A tyrosine flanked by two glycines sits in a loop of a DUF1877 family protein from Pseudoalteromonas. Together with nearby tryptophans, methionines and acidic residues, it forms the site addressed here by a 66-residue minibinder.

Target: MSMIASLKSISESQLSEMIEAPSKLVSYLYDDESGKVCVMDKAWHGIHFLLNGSAWSSVSIEGSIFLGGVPVSDEDVGYGPARYFTAEQTKEISAGLQKISENDLLVKYLSLVEEPEIYPGFEDNEVDRNYITQNFAHLKTFVEGLAKSGDCLLSFMH

Starting binder: VPRAEAFAEAFKNAKTVKEPVLVYKLMEAFGLSKKRMAELFKPDPELWEEFKKFAKEEMGEDFSGV

This is the structural model for those sequences.
Amino acid sequence: MSMIASLKSISESQLSEMIEAPSKLVSYLYDDESGKVCVMDKAWHGIHFLLNGSAWSSVSIEGSIFLGGVPVSDEDVGYGPARYFTAEQTKEISAGLQKISENDLLVKYLSLVEEPEIYPGFEDNEVDRNYITQNFAHLKTFVEGLAKSGDCLLSFMH
Amino acid sequence: VPRAEAFAEAFKNAKTVKEPVLVYKLMEAFGLSKKRMAELFKPDPELWEEFKKFAKEEMGEDFSGV
Repeated sequence: MSMIASLKSISESQLSEMIEAPSKLVSYLYDDESGKVCVMDKAWHGIHFLLNGSAWSSVSIEGSIFLGGVPVSDEDVGYGPARYFTAEQTKEISAGLQKISENDLLVKYLSLVEEPEIYPGFEDNEVDRNYITQNFAHLKTFVEGLAKSGDCLLSFMH
Repeated sequence: VPRAEAFAEAFKNAKTVKEPVLVYKLMEAFGLSKKRMAELFKPDPELWEEFKKFAKEEMGEDFSGV
């Protein structure tokens, strides 16, 4: 079972439209070219654990980026609904992420390796460490861009 | 492309108690409501009864009115 996380920008007005007419959301996520997309692939659960110290709980708004937010509707867009963060929340997430270097993120990497509930599982090697840090750097740049443009953030699994 | 039906199949094919627990935690974490979870399992009546029993016994969740 392959589970990929992606993030997509959405304006406040478009988000309001999707909340009122959720049937349009799937087309927006997959076919719209105006929104910016960040594909986090299978790095989402590893990054979640390293931000929060646990597999399922979040300890900060930036730590909630993959598993938090408000469902746009009950409609599946992949694995479950898309979840949103407001423009204000997106700025808060960016501010929180910017305080964390790639080296800071890796402080608990060995705990991640040992955690049995983490998808897809990570090994104690340089390839997996670089996979995590490269995706984390990408995440920081993407969310910072949204924060500067005043966009809302959609988080979804597919 | 909606793929949430894969959760019901993964639950059906789970070989240990911890694997069904992980599937449930993924559904919950990904934001599926109890209503949506029920809709995934109800098409297979035998699986739906197994899921309701599992949810009550292992997760402490009651799906009897869903």

Every structure, gain, loss and tie described here is estimated by computation rather than measured.

In the starting model, the binder's opening residues lie along the target loop bearing Tyr79. Its second helix meets a largely hydrophobic surface around target Trp56, while binder Ser33 and Arg36 reach the acidic stretch at target Asp74 and Asp76. Each mutant makes one replacement in the best design so far and is compared with that design.

## Ala6Glu

Problem: What happens when Ala6, in the binder's first helix, becomes glutamate?

Solution: Ala6Glu scores above the starting design and is carried forward. Alanine touches only target Met1. Glutamate keeps that contact and also reaches target Tyr79, packing against it and forming a hydrogen bond, which probably accounts for the gain.

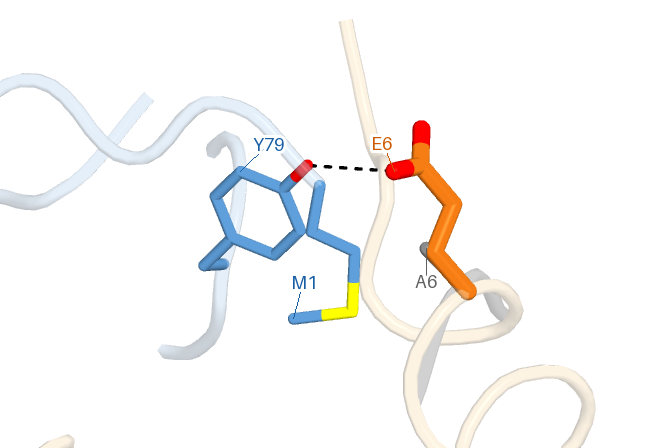
Ala6Glu beside target Met1 and Tyr79, with the old side chain gray, the new one orange and target residues blue. Here and below, any dashes link polar atoms that lie close in one sampled model; the text follows the consensus of the predictions, so the two can differ.

## Phe30Asp

Problem: Can aspartate stand in for Phe30 in the binder's second helix?

Solution: Phe30Asp brings a large predicted loss. The phenyl ring nestles among target Met3, Trp44, Leu67, Tyr79 and Met157, whereas the mutant cannot be placed reliably on the target. A short, charged side chain is probably a poor match for such a greasy pocket.

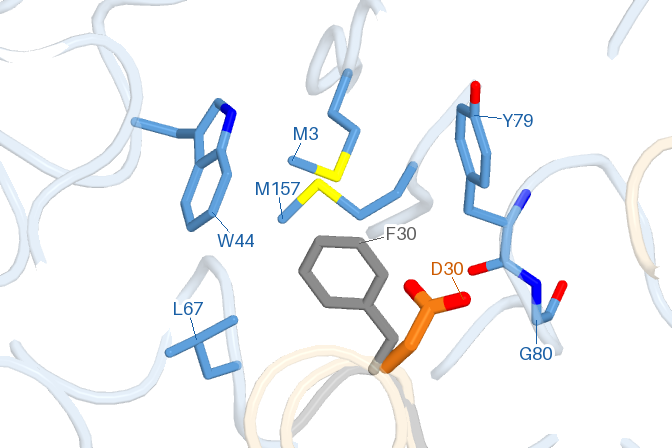
Phe30Asp laid onto the earlier design's pose, with target Met3, Trp44, Leu67, Tyr79 and Met157.

## Arg3His

Problem: How does histidine fare in place of Arg3, in the binder's opening loop?

Solution: Arg3His scores far below the best design so far. Histidine keeps the backbone hydrogen bond to target Gly78, still leans on Tyr79 and adds contact with His158. However, arginine's hydrogen bonds to target Tyr79 and the Ser2 backbone disappear, a likely cost. Elsewhere, binder Phe7 picks up target Met3, while binder Ser33 and Arg36 lose contacts with target Asp74.

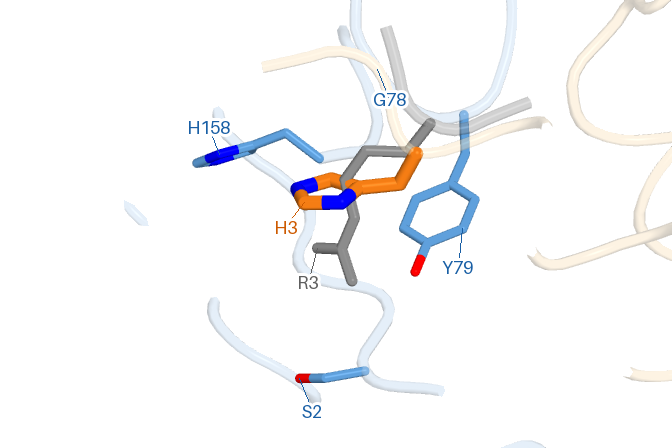
Arg3His with target Ser2, Gly78, Tyr79 and His158.

## Glu6Met

Problem: What if binder Glu6 becomes methionine, similarly long but uncharged?

Solution: The predicted loss for Glu6Met is large. Methionine still rests against target Met1 and Tyr79, but the hydrogen bond to Tyr79 goes, and binder Arg36 slips off target Asp74. This suggests that glutamate's polar tip matters beyond the space it fills.

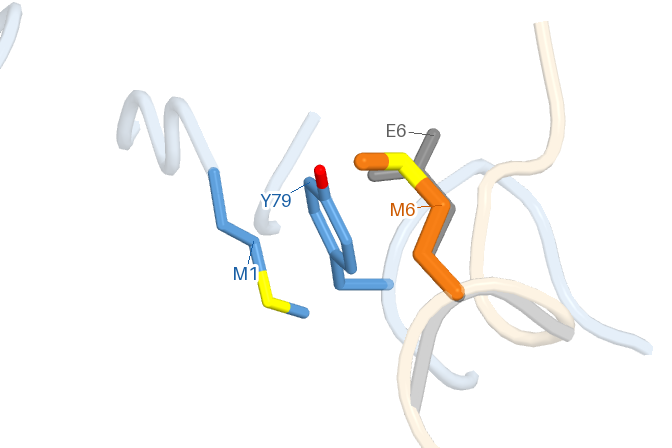
Glu6Met beside target Met1 and Tyr79.

## Leu26Phe

Problem: Does an aromatic ring suit the place of Leu26, in the binder's second helix?

Solution: Leu26Phe gives a predicted gain and joins Glu6 in the best design so far. Leucine touches target Met3 and Trp56, and phenylalanine extends this to Trp44, His45 and Tyr119. Binder Phe30 also gains a backbone hydrogen bond to target Arg83. The broader ring plausibly fills this aromatic corner more fully.

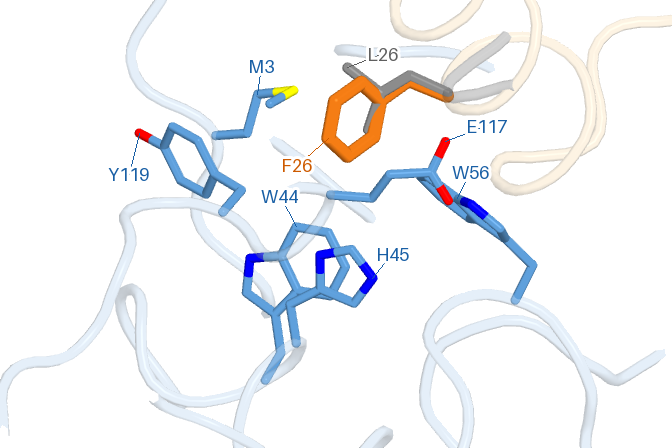
Leu26Phe among target Met3, Trp44, His45, Trp56, Glu117 and Tyr119.

## Phe26Arg

Problem: What does arginine do at the same binder position?

Solution: Phe26Arg scores about level with the best design so far, and phenylalanine stays. Arginine contacts only target Met3 and Trp56, just as leucine does. The contacts do not explain this tie, and they caution against crediting phenylalanine's gain entirely to its extra neighbors.

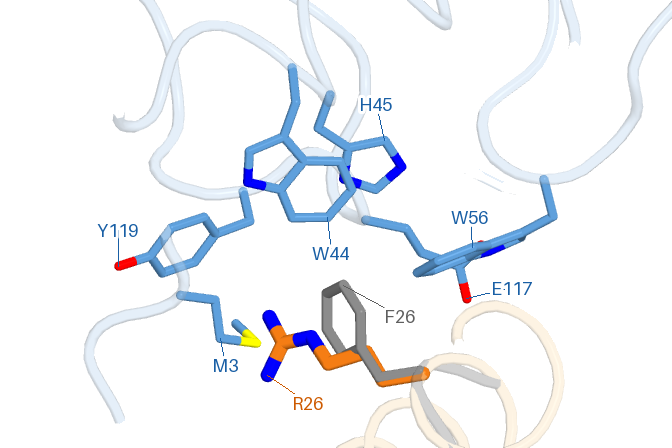
Phe26Arg among target Met3, Trp44, His45, Trp56, Glu117 and Tyr119.

## Arg3His alongside Phe26

Problem: How does Arg3His fare now that the binder carries Phe26?

Solution: Arg3His is again a predicted loss, though a less severe one. Here arginine hydrogen-bonds to target Tyr79 and the Ser2 backbone, while its own backbone bonds to target Asp76 and Gly78. Histidine only grazes target Gly78 and Tyr79, so the missing network is the likely cause.

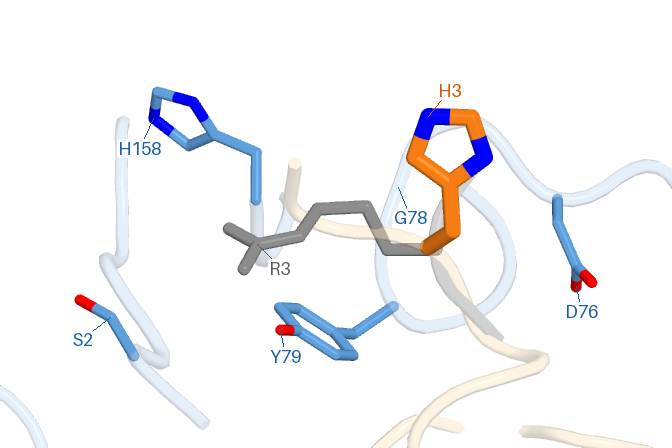
Arg3His with target Ser2, Asp76, Gly78, Tyr79 and His158.

## Ala29Trp

Problem: What follows when Ala29, in the binder's second helix, grows into tryptophan?

Solution: Ala29Trp scores far below the best design so far. Alanine's methyl group tucks against target Trp56 and Leu67, and with tryptophan the model finds no trustworthy arrangement of the complex. The helix probably lies too close to the target to admit a double ring.

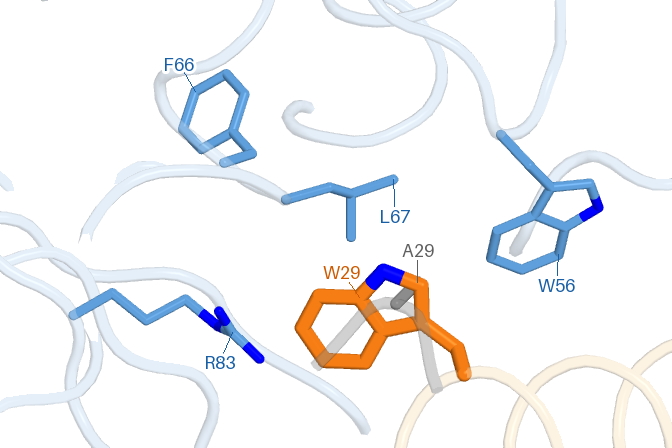
Ala29Trp with target Trp56, Phe66, Leu67 and Arg83.

## Pro2His

Problem: Does it matter if Pro2, near the binder's tip, becomes histidine?

Solution: Pro2His leaves the prediction essentially unchanged and is not kept. Proline rests on target Asp76, while histidine finds no lasting partner. Binder Arg36 meanwhile shifts its packing from target Asp74 to Asp76. The proline contact appears dispensable.

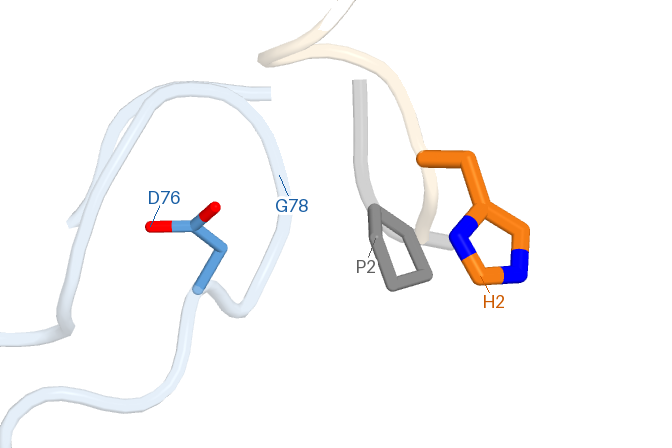
Pro2His near target Asp76 and Gly78.

## Phe30Tyr

Problem: What is the effect of adding a hydroxyl to binder Phe30, making it tyrosine?

Solution: A large predicted loss follows from Phe30Tyr. Phenylalanine fills the pocket lined by target Met3, Trp44, Leu67, Tyr79 and Met157, but the mutant's placement is too uncertain to assign contacts. As with aspartate, burying a polar group may be costly, and the hydroxyl may also lack room.

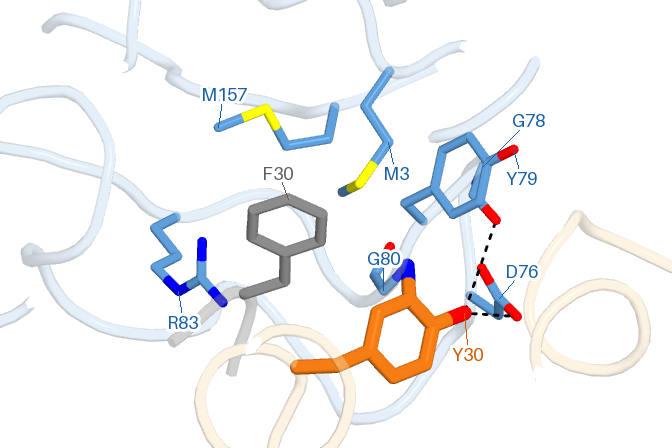
Phe30Tyr with target Met3, Asp76, Tyr79, Arg83 and Met157.

## Lys35Arg

Problem: How does arginine compare with Lys35 in the binder's third helix?

Solution: Lys35Arg scores below the best design so far. Lysine merely brushes target Asp74, and arginine forms a salt bridge with it. Yet binder Glu6 loses target Met1, binder Phe30 loses its backbone bond to target Arg83, and binder Arg36 leaves Asp74. These changes may outweigh the new bridge.

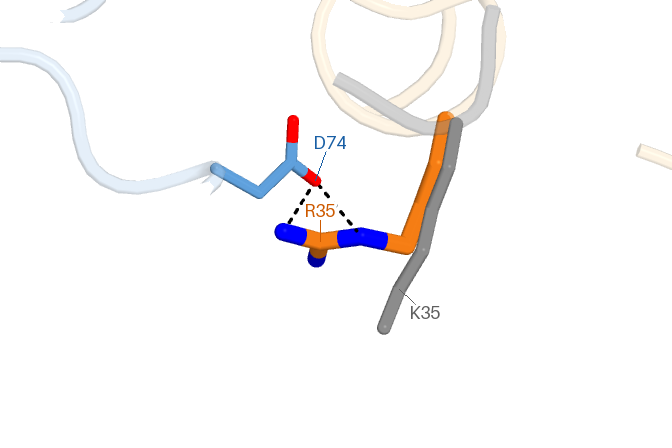
Lys35Arg beside target Asp74.

## Leu32Ile

Problem: What if Leu32, in the loop after the binder's second helix, becomes isoleucine?

Solution: Leu32Ile shows no clear predicted gain or loss, so leucine remains. Both side chains lie against target Gly80, suggesting that either hydrophobic shape serves. Elsewhere, binder Phe7 gains contact with target Met3 as binder Glu6 gives up target Met1.

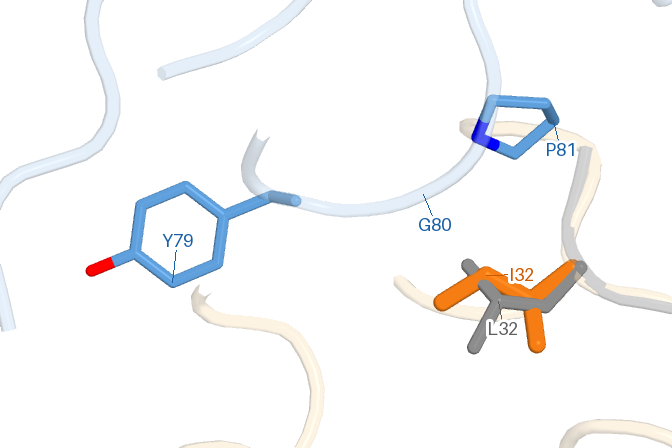
Leu32Ile with target Tyr79, Gly80 and Pro81.

## Arg3Trp

Problem: Can tryptophan's broad ring take over from binder Arg3?

Solution: Arg3Trp produces a large predicted loss. Tryptophan preserves packing against target Tyr79 but none of the hydrogen bonds to target Ser2, Asp76, Gly78 or Tyr79. Binder Arg36 also loses its contact with target Asp74. Together with the histidine mutants, this suggests that ring packing cannot substitute for arginine's polar reach.

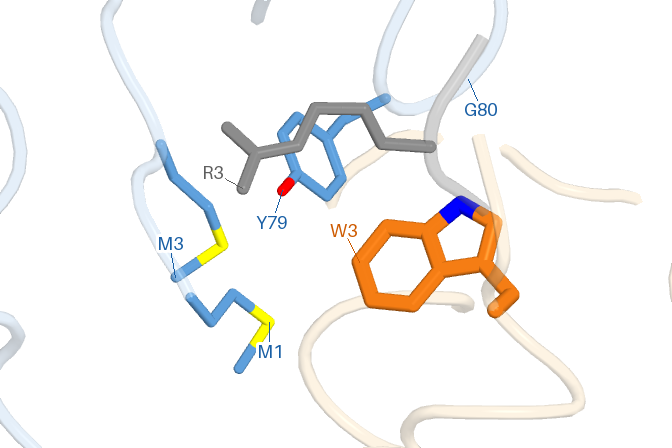
Arg3Trp, with the old binder laid onto the new pose, near target Met1, Met3, Tyr79 and Gly80.

## Ala29Met

Problem: How does a flexible methionine fare in place of binder Ala29?

Solution: Ala29Met scores far below the best design so far. Both residues touch target Trp56 and Leu67, and the only contact lost is between binder Arg36 and target Asp74. That hardly explains so large a drop, but the tryptophan result also points to a need for a small side chain.

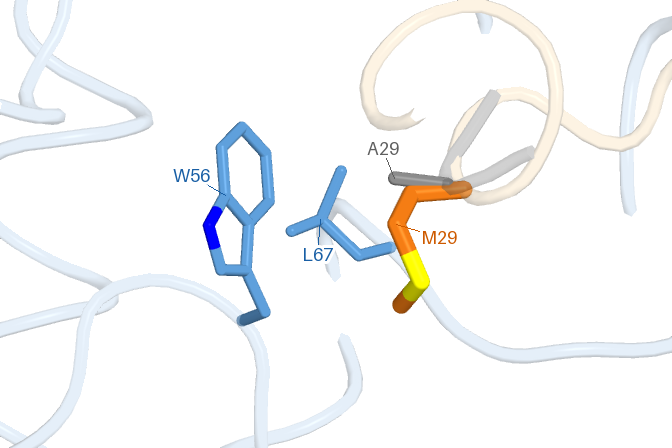
Ala29Met against target Trp56 and Leu67.

## Ala4Asp

Problem: What does aspartate do in place of Ala4, at the start of the binder's first helix?

Solution: Ala4Asp comes out as a predicted loss. The backbone bond to target Gly78 survives and a bond to the target Gly80 backbone appears, but alanine's backbone bond to target Asp76 gives way to a close meeting of negative charges. Repulsion is a plausible cause. The binder also loses contacts with target Asp74 and Arg83.

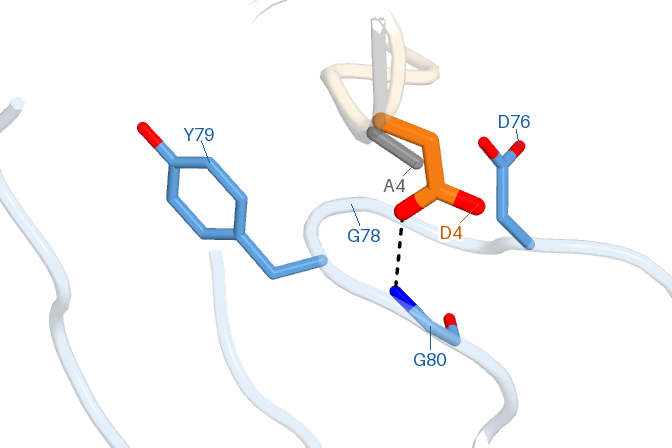
Ala4Asp with target Asp76, Gly78, Tyr79 and Gly80.

## Leu32Gln

Problem: What happens when binder Leu32 becomes polar glutamine?

Solution: With Leu32Gln, the predicted loss is large. Glutamine trades packing against target Gly80 for hydrogen bonds to target Asp76 and the Tyr79 backbone, and binder Phe30 loses its bond to target Arg83. Polar groups must shed water to pair up, so the new bonds may not repay the lost hydrophobic contact.

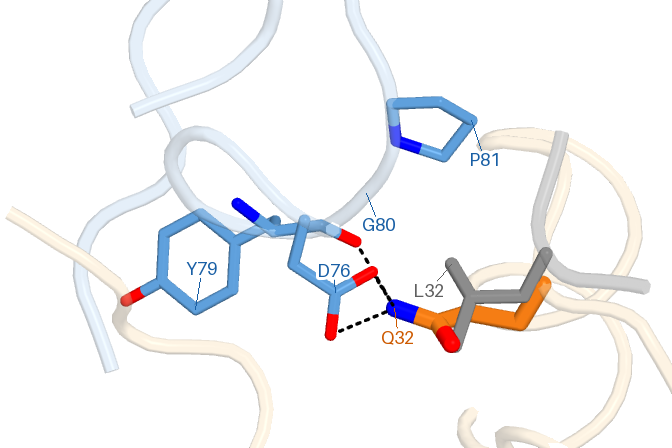
Leu32Gln with target Asp76, Tyr79, Gly80 and Pro81.

## Glu6Asp

Problem: How does the shorter acid, aspartate, compare with binder Glu6?

Solution: Glu6Asp scores below the best design so far. Aspartate still touches target Met1 and Tyr79 and keeps the hydrogen bond to the latter. However, binder Arg3 loses its bond to target Ser2, and binder Phe30 its bond to target Arg83. Reaching the same partner with a shorter arm may shift the binder.

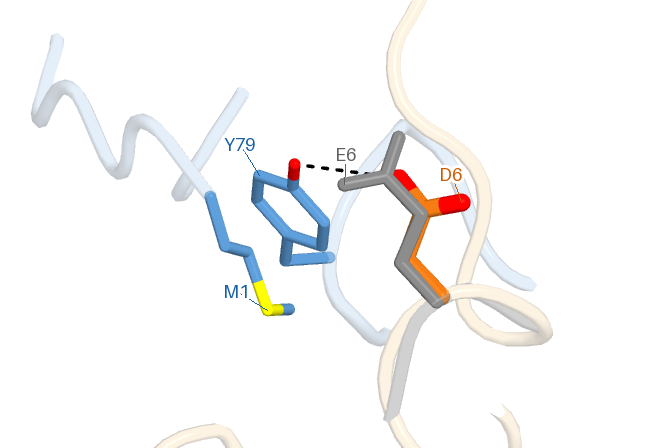
Glu6Asp beside target Met1 and Tyr79.

## Pro20Arg

Problem: What if Pro20, in the binder's second helix, becomes arginine?

Solution: Pro20Arg scores above the best design so far and is carried forward. Neither residue makes sustained contact with the target, so the interface offers no direct explanation. Proline lacks the backbone hydrogen used in helical bonding, and replacing it may steady the helix.

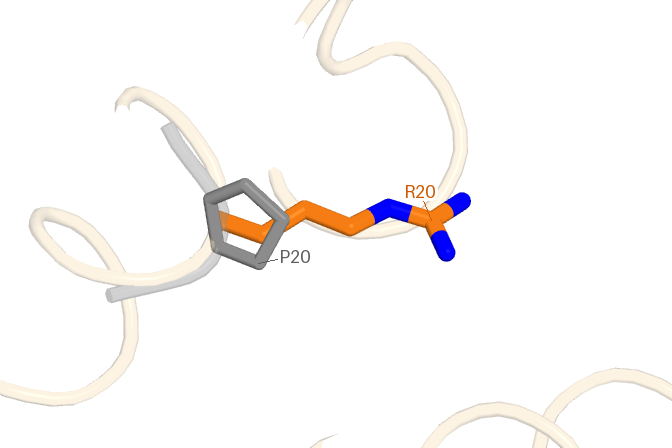
Pro20Arg, with no target residue close enough to be drawn.

## Phe7Ser

Problem: How does serine fare in place of Phe7, in the binder's first helix?

Solution: Phe7Ser yields a predicted loss, and phenylalanine stays. The ring lies against target Met1 and Tyr79, which the small, polar serine scarcely reaches. Binder Ala4 also stops packing against target Asp76. Reduced hydrophobic coverage is the likely reason.

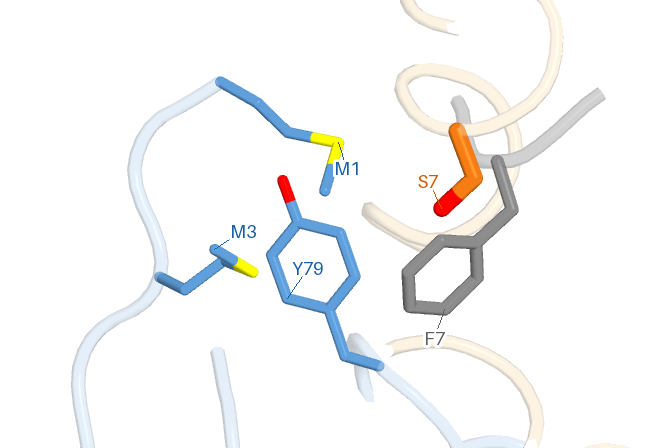
Phe7Ser with target Met1, Met3 and Tyr79.

## What this target wants

The best design overall combines Ala6Glu, Leu26Phe and Pro20Arg. It scores far above the start, and its interface is predicted with confidence.

Final binder: VPRAEEFAEAFKNAKTVKERVLVYKFMEAFGLSKKRMAELFKPDPELWEEFKKFAKEEMGEDFSGV

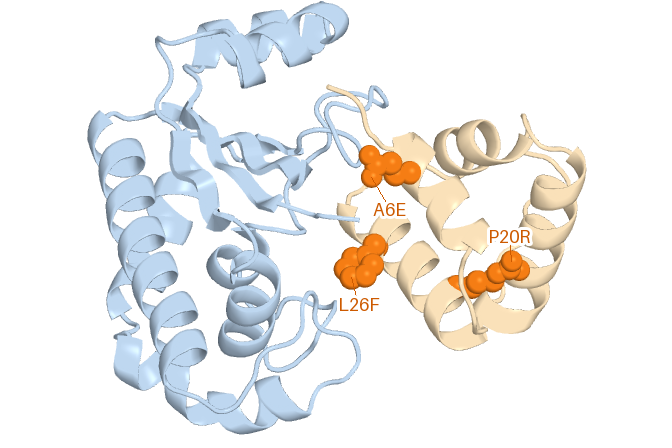
The whole final complex, with the target pale blue, the binder pale orange and side chains that differ from the start as orange spheres.

Around target Tyr79, the predictions favor a mix of hydrogen bonding and hydrophobic cover. Binder Arg3 and Glu6 supply long polar side chains that bond to the tyrosine, while binder Phe7 packs beside it. The backbones of binder Arg3 and Ala4 pair with target Gly78, and leucine or isoleucine at binder position 32 covers target Gly80.

On the binder's second helix, they favor phenylalanine in the pocket at position 30, little alanine at 29, and phenylalanine over leucine at 26, where arginine does about as well. Away from the contact surface, arginine is preferred to proline at 20. Binder Lys25 forms a salt bridge with target Glu117, and binder Ser33 and Arg36 meet target Asp74, though no mutant tests these positions.

The predictions disfavor binders with polar groups at 30 or 32, bulk at 29, rings at 3, a shorter or nonpolar side chain at 6, a small polar one at 7, or negative charge at 4 beside target Asp76. Even an added salt bridge, as with arginine at 35, can accompany a predicted loss, so each new contact is best judged alongside what changes across the rest of the interface.